# Design review: an antibody Fv against a DUF1353 domain protein from Lentisphaerota

The most distinctive residue of this site is a tryptophan near the end of the target chain. It offers a broad aromatic face, with a phenylalanine next to it and two glycines after that. The target is a DUF1353 domain-containing protein from Lentisphaerota, and the binder is an antibody Fv, a paired VH and VL. Every structure and every change in binding described here was computed, not measured, so whether any of these designs really binds is unknown.

Target sequence: MKIDVHKEDDRGNVYTLLEPLEYMGLTIPAGFESDGASVPRFFWQLVFPPGDSKALHAAFVHDYIYRTHPAGWTRADADKAFRELLIAGGIPARRANLAYYGVRWFGGGSWKEGKK

Starting design, VH then VL: VH: EVQLVESGGGLVQPGGSLRLSCAASEFILDEQAFSWVRQAPGKGLEWVSVILSESFSLYADSVKGRFTISRDSSKNTLYLQMNSLRAEDTAVYYCARHEPPLYMAYWGQGTLVTVSS VL: DIQMTQPPSPLFASVGDRVTITCRASQSISNYLAWYQQKPGKAPKLLIYKASNLQSGVPSRFSGSGSETEFTLTISSLQPDDFATYYCQQHANFRSTFGQGTKVEIK

Binder residues carry the prefix H: (heavy chain) or L: (light chain), and target residues have no prefix. Numbering runs sequentially along each chain, not by an antibody scheme.

The tryptophan is W105. In the starting model, H:A33, H:H98, H:P100 and H:L102 lay against it, while H:P101 and H:L102 met its neighbor F106. The second heavy-chain loop, CDR-H2, covered Y101 through H:L52, H:S53 and H:F56, with H:F56 also reaching N97 and L98. On the light chain, L:F94 sat among F43, L98, Y101, G102, W105 and F106, L:Y32 touched F106, and L:I2 and L:A92 met F42. This was the first working design, the one against which substitutions were compared.

## Trial 1: L:S30N

The substitution was L:S30N, in CDR-L1. It was predicted to be neutral, and the working design stayed as it was. Neither the serine nor the asparagine held a lasting contact with the target. Exchanging one small polar side chain for another at a spot that does not engage the surface probably gives binding little to respond to.

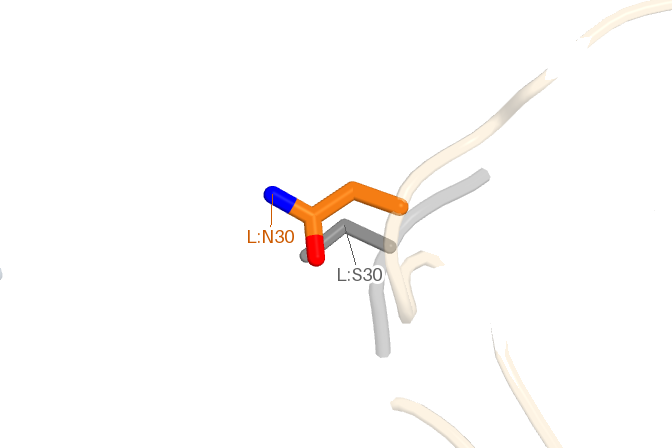
L:S30N in close-up, old side chain gray and new one orange; target residues would be blue, but none is close enough to be drawn. Throughout, dashed lines are the polar contacts of just the one model drawn; the description keeps to bonds found in a majority of the models.

## Trial 2: H:L52W

H:L52W put a tryptophan in CDR-H2, where the leucine had rested against Y101. Predicted affinity was lower, so the leucine was kept. The model of the variant was not reliable enough to say what the tryptophan touched. Its bulk may be too much for the space beside Y101, but that is an inference from size alone.

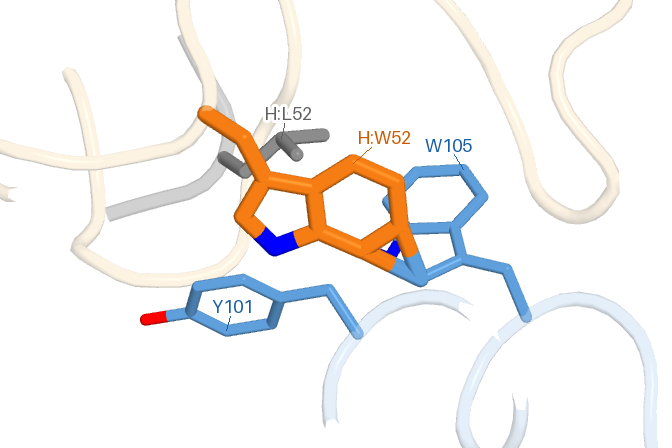
H:L52W in close-up, with target residues Y101 and W105.

## Trial 3: H:E31L, H:F56W, H:L102I and L:A92K

Four substitutions came together: H:E31L in CDR-H1, H:F56W in CDR-H2, H:L102I in CDR-H3 and L:A92K in CDR-L3. As a set they were predicted to be deleterious, and none was carried forward. Beforehand, H:E31 only grazed W105, H:F56 covered N97, L98 and Y101, H:L102 lay on W105 and F106, and L:A92 touched F42. No trustworthy arrangement was predicted afterwards, so the new contacts are unknown and the loss cannot be assigned to any one of the four.

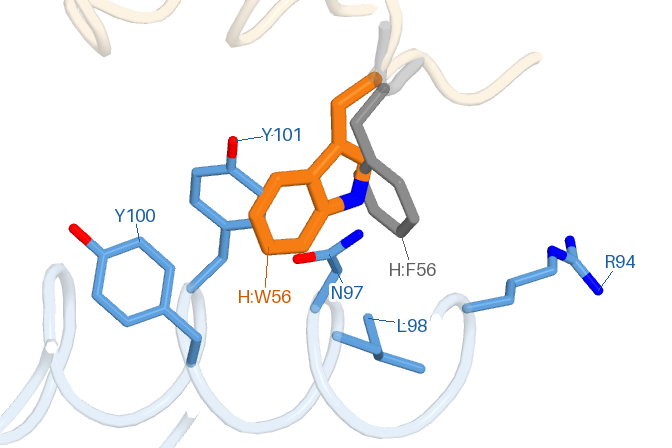
H:F56W, laid onto the earlier design's pose, with target residues R94, N97, L98, Y100 and Y101.

## Trial 4: H:P100E

H:P100E replaced a proline in CDR-H3 with glutamate. It was predicted to be beneficial and became part of the working design. The proline had only leaned on W105. The glutamate kept that contact, formed a salt bridge with R75, and used its side chain to hydrogen-bond the backbone of G107 and G108. Elsewhere, L:F94 lost its contact with L98. The likely reason for the gain is charge: an acidic side chain answers the basic R75, which proline cannot do.

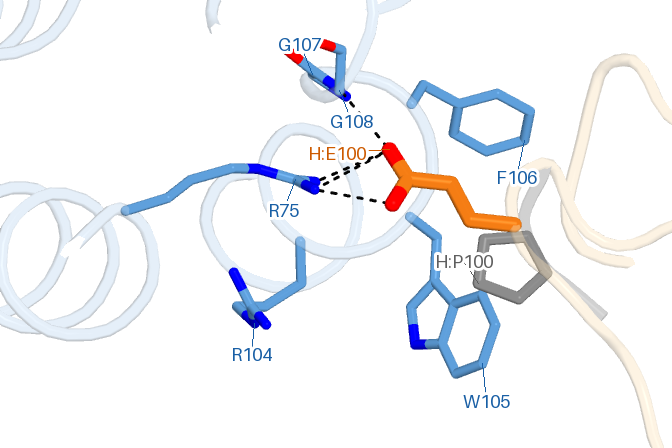
H:P100E in close-up, with target residues R75, R104, W105, F106, G107 and G108.

## Trial 5: H:L52F

Position 52 of CDR-H2 came up again, this time as H:L52F. Computed binding went up, and the phenylalanine was carried forward. The leucine had met Y101 alone, whereas the phenylalanine touched both Y101 and W105. H:S53 gave up its packing against Y101 in the same model. An aromatic ring, larger than leucine but smaller than the tryptophan of trial 2, seems to suit this aromatic pair.

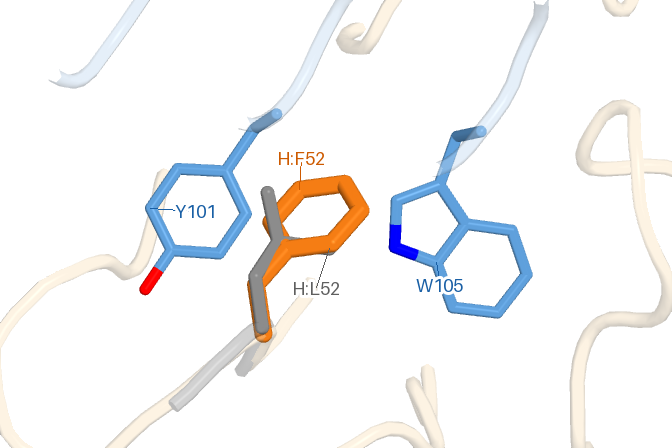
H:L52F in close-up, with target residues Y101 and W105.

## Trial 6: L:F94P

The substitution L:F94P fell in CDR-L3, where the phenylalanine was in contact with F43, Y101 and F106. Predicted affinity was far lower, and the working design kept its phenylalanine. The proline made no lasting contact with the target. The loss of a large aromatic side chain from a cluster of aromatic target residues is the probable cause.

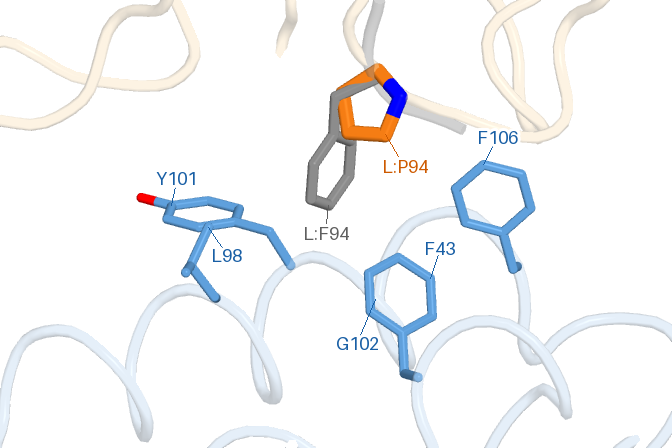
L:F94P in close-up, with target residues F43, L98, Y101, G102 and F106.

## Trial 7: H:F52V

H:F52V shortened the side chain that had been placed in CDR-H2 in trial 5. It was predicted to be strongly deleterious, and H:F52 stayed. The phenylalanine had been touching Y101 and W105; the valine variant gave no dependable model, so its contacts cannot be read. Valine is small and has no ring, which probably leaves it unable to cover both target residues.

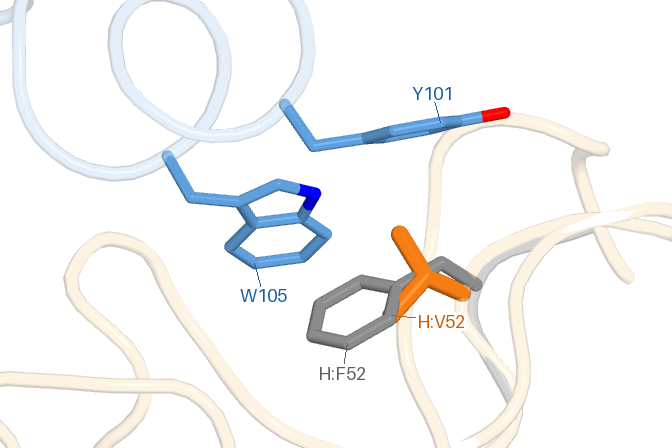
H:F52V, laid onto the earlier design's pose, with target residues Y101 and W105.

## Trial 8: H:F56Y

H:F56Y, also in CDR-H2, added a single hydroxyl to an aromatic ring. Computed binding rose, and the tyrosine joined the working design. The phenylalanine had rested on L98 and Y101; the tyrosine rested on N97 and Y101. Around it, H:E54 gained a salt bridge with R83, L:F94 regained L98, and the hydrogen bond from H:S53 to Y101 now came from the serine's backbone. Tyrosine keeps the ring while adding polarity, which may suit a spot shared by Y101 and the polar N97.

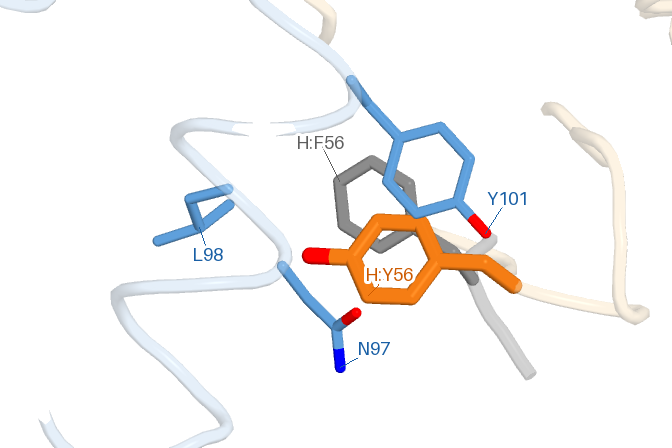
H:F56Y in close-up, with target residues N97, L98 and Y101.

## Trial 9: H:E54D, H:L102K, L:Y32N and L:F94H

This trial combined H:E54D in CDR-H2, H:L102K in CDR-H3, L:Y32N in CDR-L1 and L:F94H in CDR-L3. Together they were predicted to be far worse for binding, and the working design was unchanged. Before the change, H:E54 paired with R83, H:L102 covered W105 and F106, L:Y32 met F42 and F106, and L:F94 reached F43, L98, Y101, G102 and F106. The variant's pose was too uncertain to show what replaced these contacts. Three of the four positions had been meeting aromatic residues and became more polar, a plausible source of trouble, though the trial does not separate them.

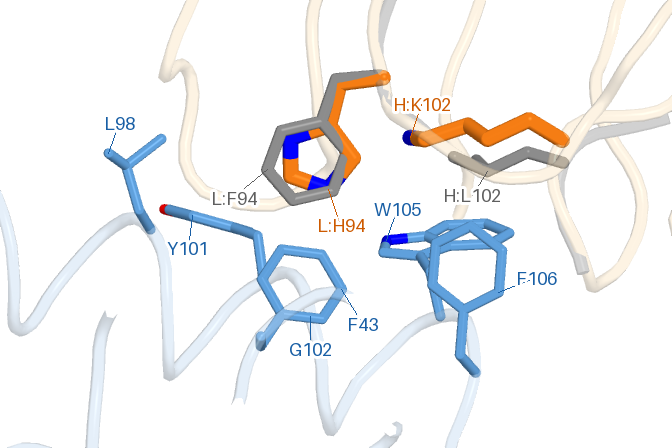
L:F94H and H:L102K, laid onto the earlier design's pose, with target residues F43, L98, Y101, G102, W105 and F106.

## Trial 10: L:F94G

L:F94G removed the whole side chain at the CDR-L3 position seen in trial 6. The result was a large predicted loss, and the phenylalanine was retained. It had been touching F43, L98, Y101, G102 and F106. No reliable pose emerged for the glycine variant, but glycine has no side chain with which to fill that space, and the outcome agrees with that of proline.

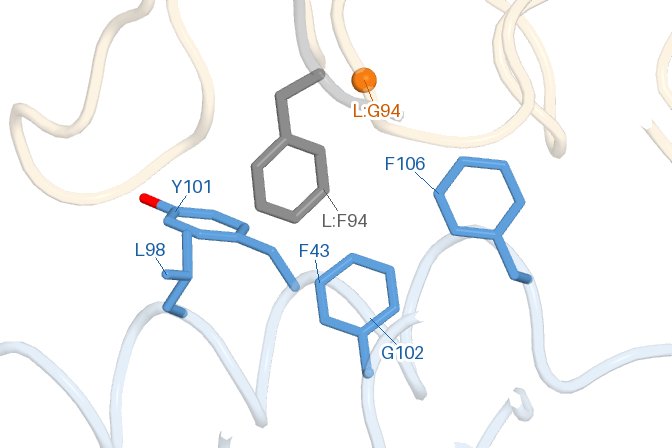
L:F94G in close-up, with target residues F43, L98, Y101, G102 and F106.

## Trial 11: H:L102F

H:L102F exchanged leucine for phenylalanine in CDR-H3. On its own it was predicted to be strongly deleterious, so H:L102 remained. The leucine sat against W105 and F106, and the model gave no dependable view of the phenylalanine. The larger ring may not have fitted this version of the interface, but the contacts cannot settle the matter.

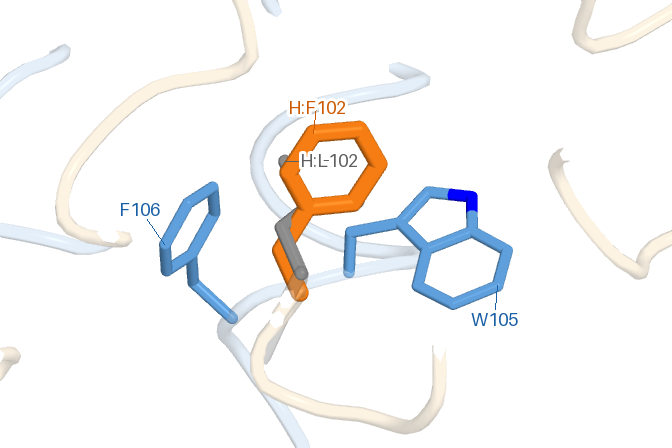
H:L102F, laid onto the earlier design's pose, with target residues W105 and F106.

## Trial 12: H:S53I

H:S53I placed a bulky, greasy side chain in CDR-H2. Predicted affinity dropped sharply, and the serine was kept. The listed contacts do not account for this: the backbone hydrogen bond to Y101 survived, and the isoleucine even added packing against Y101. Nearby, H:Y56 exchanged N97 for L98, and L:F94 lost G102. Those shifts are small beside the size of the drop, whose cause remains open.

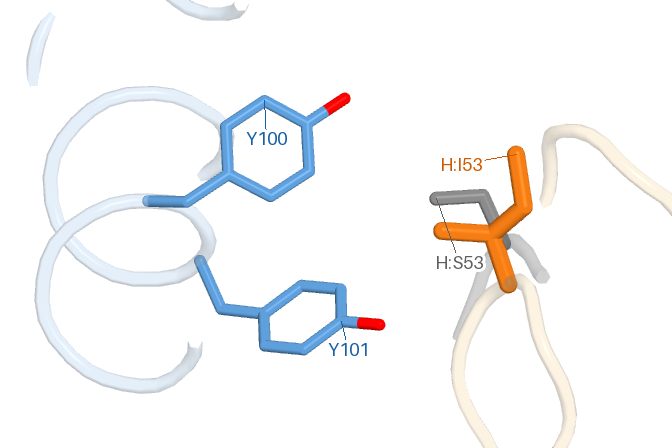
H:S53I in close-up, with target residues Y100 and Y101.

## Trial 13: H:L29S

The substitution H:L29S was in CDR-H1. It was predicted to be neutral and was not carried forward. Neither side chain held a lasting contact with the target. H:E31 did gain a salt bridge with R104 in this model, yet computed binding did not move with it. An extra charged pair is evidently no guarantee of a better prediction.

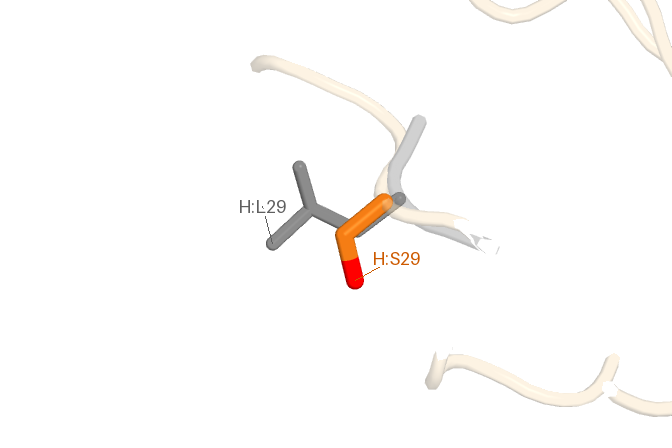
H:L29S in close-up; no target residue is close enough to be drawn.

## Trial 14: H:E100P

H:E100P restored the original CDR-H3 proline in the improved background. It was predicted to be far worse, and the glutamate stayed. The proline still touched W105, but the salt bridge with R75 and the hydrogen bonds to the backbone of G107 and G108 were gone. The pairing of H:E54 with R83 also disappeared, H:S53 again bonded Y101 through its side chain, not its backbone, and H:Y56 gained L98. Alongside trial 4, this suggests that the acidic side chain matters more than contact with W105 alone.

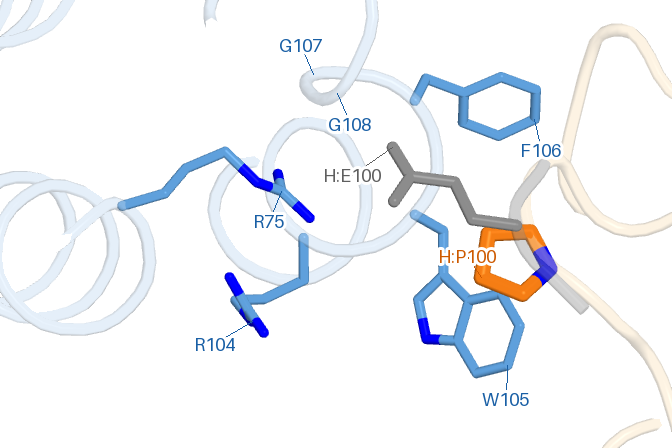
H:E100P in close-up, with target residues R75, R104, W105, F106, G107 and G108.

## Trial 15: H:E31L

H:E31L, part of the group in trial 3, was now made alone in CDR-H1. Predicted affinity was far lower, and H:E31 was kept. The glutamate had only brushed W105, and the leucine was scarcely closer, skimming R104 and W105. Farther off, H:E54 lost its salt bridge with R83 and H:Y56 lost N97, while L:S30 gained F42 and H:S53 switched from a backbone to a side-chain hydrogen bond with Y101. Removing a negative charge near the basic R104 may have contributed.

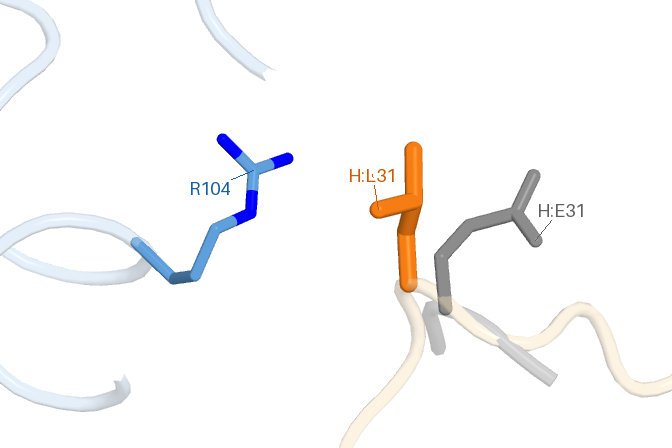
H:E31L in close-up, with target residue R104.

## Trial 16: H:L102F, L:N31S, L:R95V and L:S96L

Here H:L102F returned in CDR-H3 with three light-chain substitutions: L:N31S in CDR-L1, and L:R95V and L:S96L in CDR-L3. The combination was predicted to be beneficial, and all four were carried forward. H:F102 covered W105 and F106, just as the leucine had. None of the three light-chain positions held a lasting target contact before or after. H:L58 gained L98, while L:F94 lost it. Since H:L102F alone fared badly in the same background, its light-chain company made the difference, but neither the contacts nor the trial shows which partner mattered.

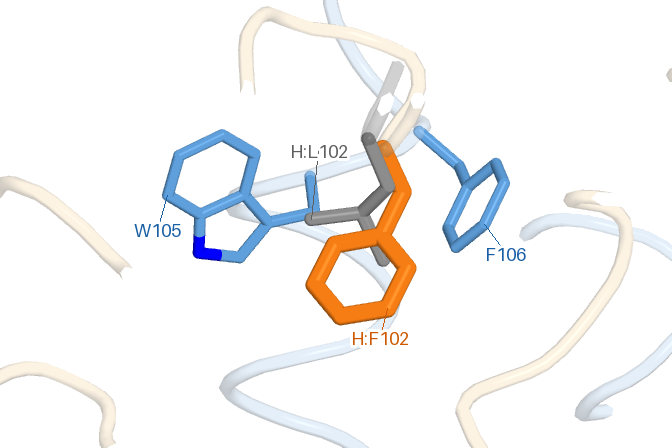
H:L102F in close-up, with target residues W105 and F106.

## Trial 17: L:Y32G

L:Y32G stripped the side chain from a CDR-L1 tyrosine. Computed binding went down, and the tyrosine stayed in the working design. It had rested on F42 and F106, and the glycine held neither. L:I2 picked up F42, while H:E100 lost its hydrogen bond to the backbone of G107. The missing aromatic ring is the likeliest reason for the decline.

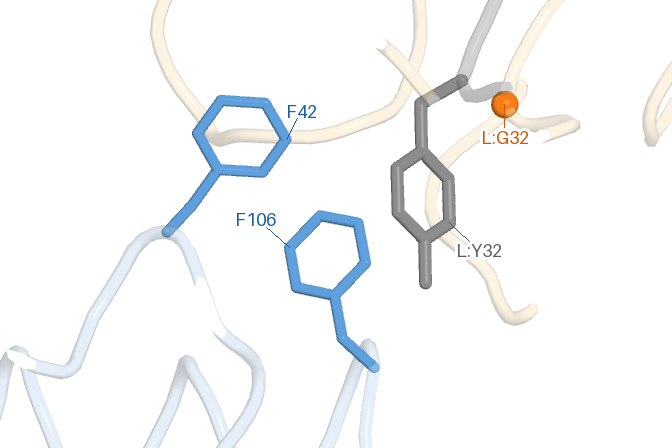
L:Y32G in close-up, with target residues F42 and F106.

## Trial 18: H:F52G, H:E100D, L:I29M and L:H91R

The four substitutions were H:F52G in CDR-H2, H:E100D in CDR-H3, L:I29M in CDR-L1 and L:H91R in CDR-L3. The set was predicted to be far worse, and none was adopted. H:F52 had covered Y101 and W105, and H:E100 had held R75, W105 and the backbone of G107 and G108; L:I29 and L:H91 had merely skirted F42 and F106. No credible pose showed the new contacts. Losing the ring at position 52 is a likely contributor, but the effect of the shorter acid at position 100 cannot be separated from the rest.

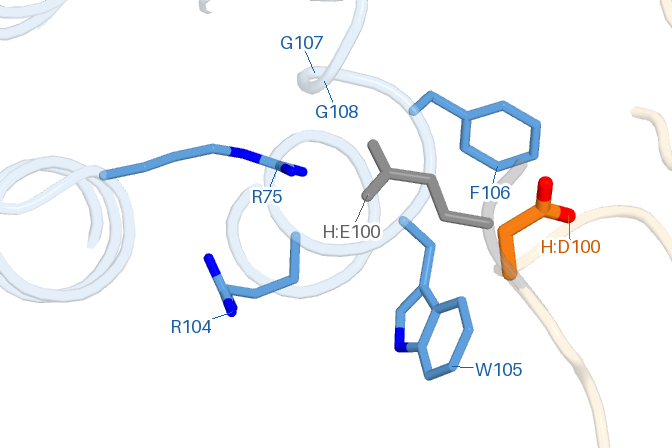
H:E100D, laid onto the earlier design's pose, with target residues R75, R104, W105, F106, G107 and G108.

## The final design

The best design overall was the one reached in trial 16. It differs from the start by H:L52F, H:F56Y, H:P100E, H:L102F, L:N31S, L:R95V and L:S96L, and its predicted affinity is far higher than that of the start.

Final design, VH then VL: VH: EVQLVESGGGLVQPGGSLRLSCAASEFILDEQAFSWVRQAPGKGLEWVSVIFSESYSLYADSVKGRFTISRDSSKNTLYLQMNSLRAEDTAVYYCARHEEPFYMAYWGQGTLVTVSS VL: DIQMTQPPSPLFASVGDRVTITCRASQSISSYLAWYQQKPGKAPKLLIYKASNLQSGVPSRFSGSGSETEFTLTISSLQPDDFATYYCQQHANFVLTFGQGTKVEIK

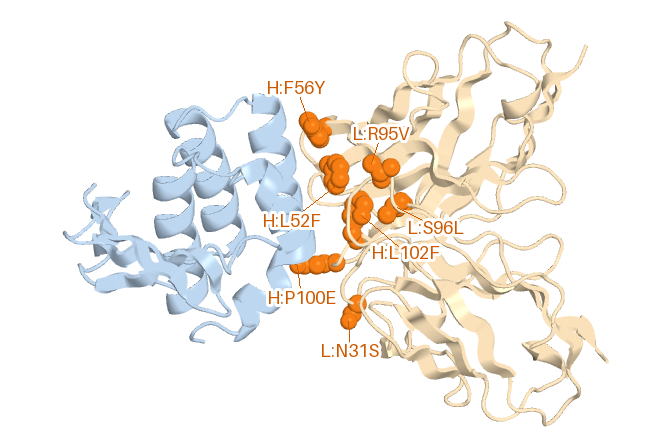
The whole final complex, target pale blue and binder pale orange, with the side chains that differ from the start as orange spheres.

## What this target wants from a binder

The predictions favor aromatic side chains against the aromatic surface, with acids placed where they can meet its arginines. At H:52, phenylalanine was preferred: leucine, valine and tryptophan alone all ranked lower, so both shape and size seem to count. At H:56, tyrosine was favored over phenylalanine beside N97 and Y101. L:94 should remain phenylalanine, since proline and glycine were each costly, and L:32 should keep its tyrosine against F42 and F106.

H:100 calls for glutamate, which answers R75 and the backbone of G107 and G108; going back to proline undid much of the predicted gain. Aspartate there was seen only within a group, so it remains unresolved. Keeping H:E31 is also favored, and so is H:E54, which faces R83, though the latter was changed only in a group.

H:102 depends on its surroundings. Phenylalanine was favored only together with L:S31, L:V95 and L:L96, so those four are best kept as a set. Greasy bulk at H:53 is best avoided, even though the contacts do not say why. L:30 and H:29 appear tolerant of the single changes tried. H:A33, H:H98 and H:P101 also line W105 and F106, but they were never varied, so their importance is still an open question.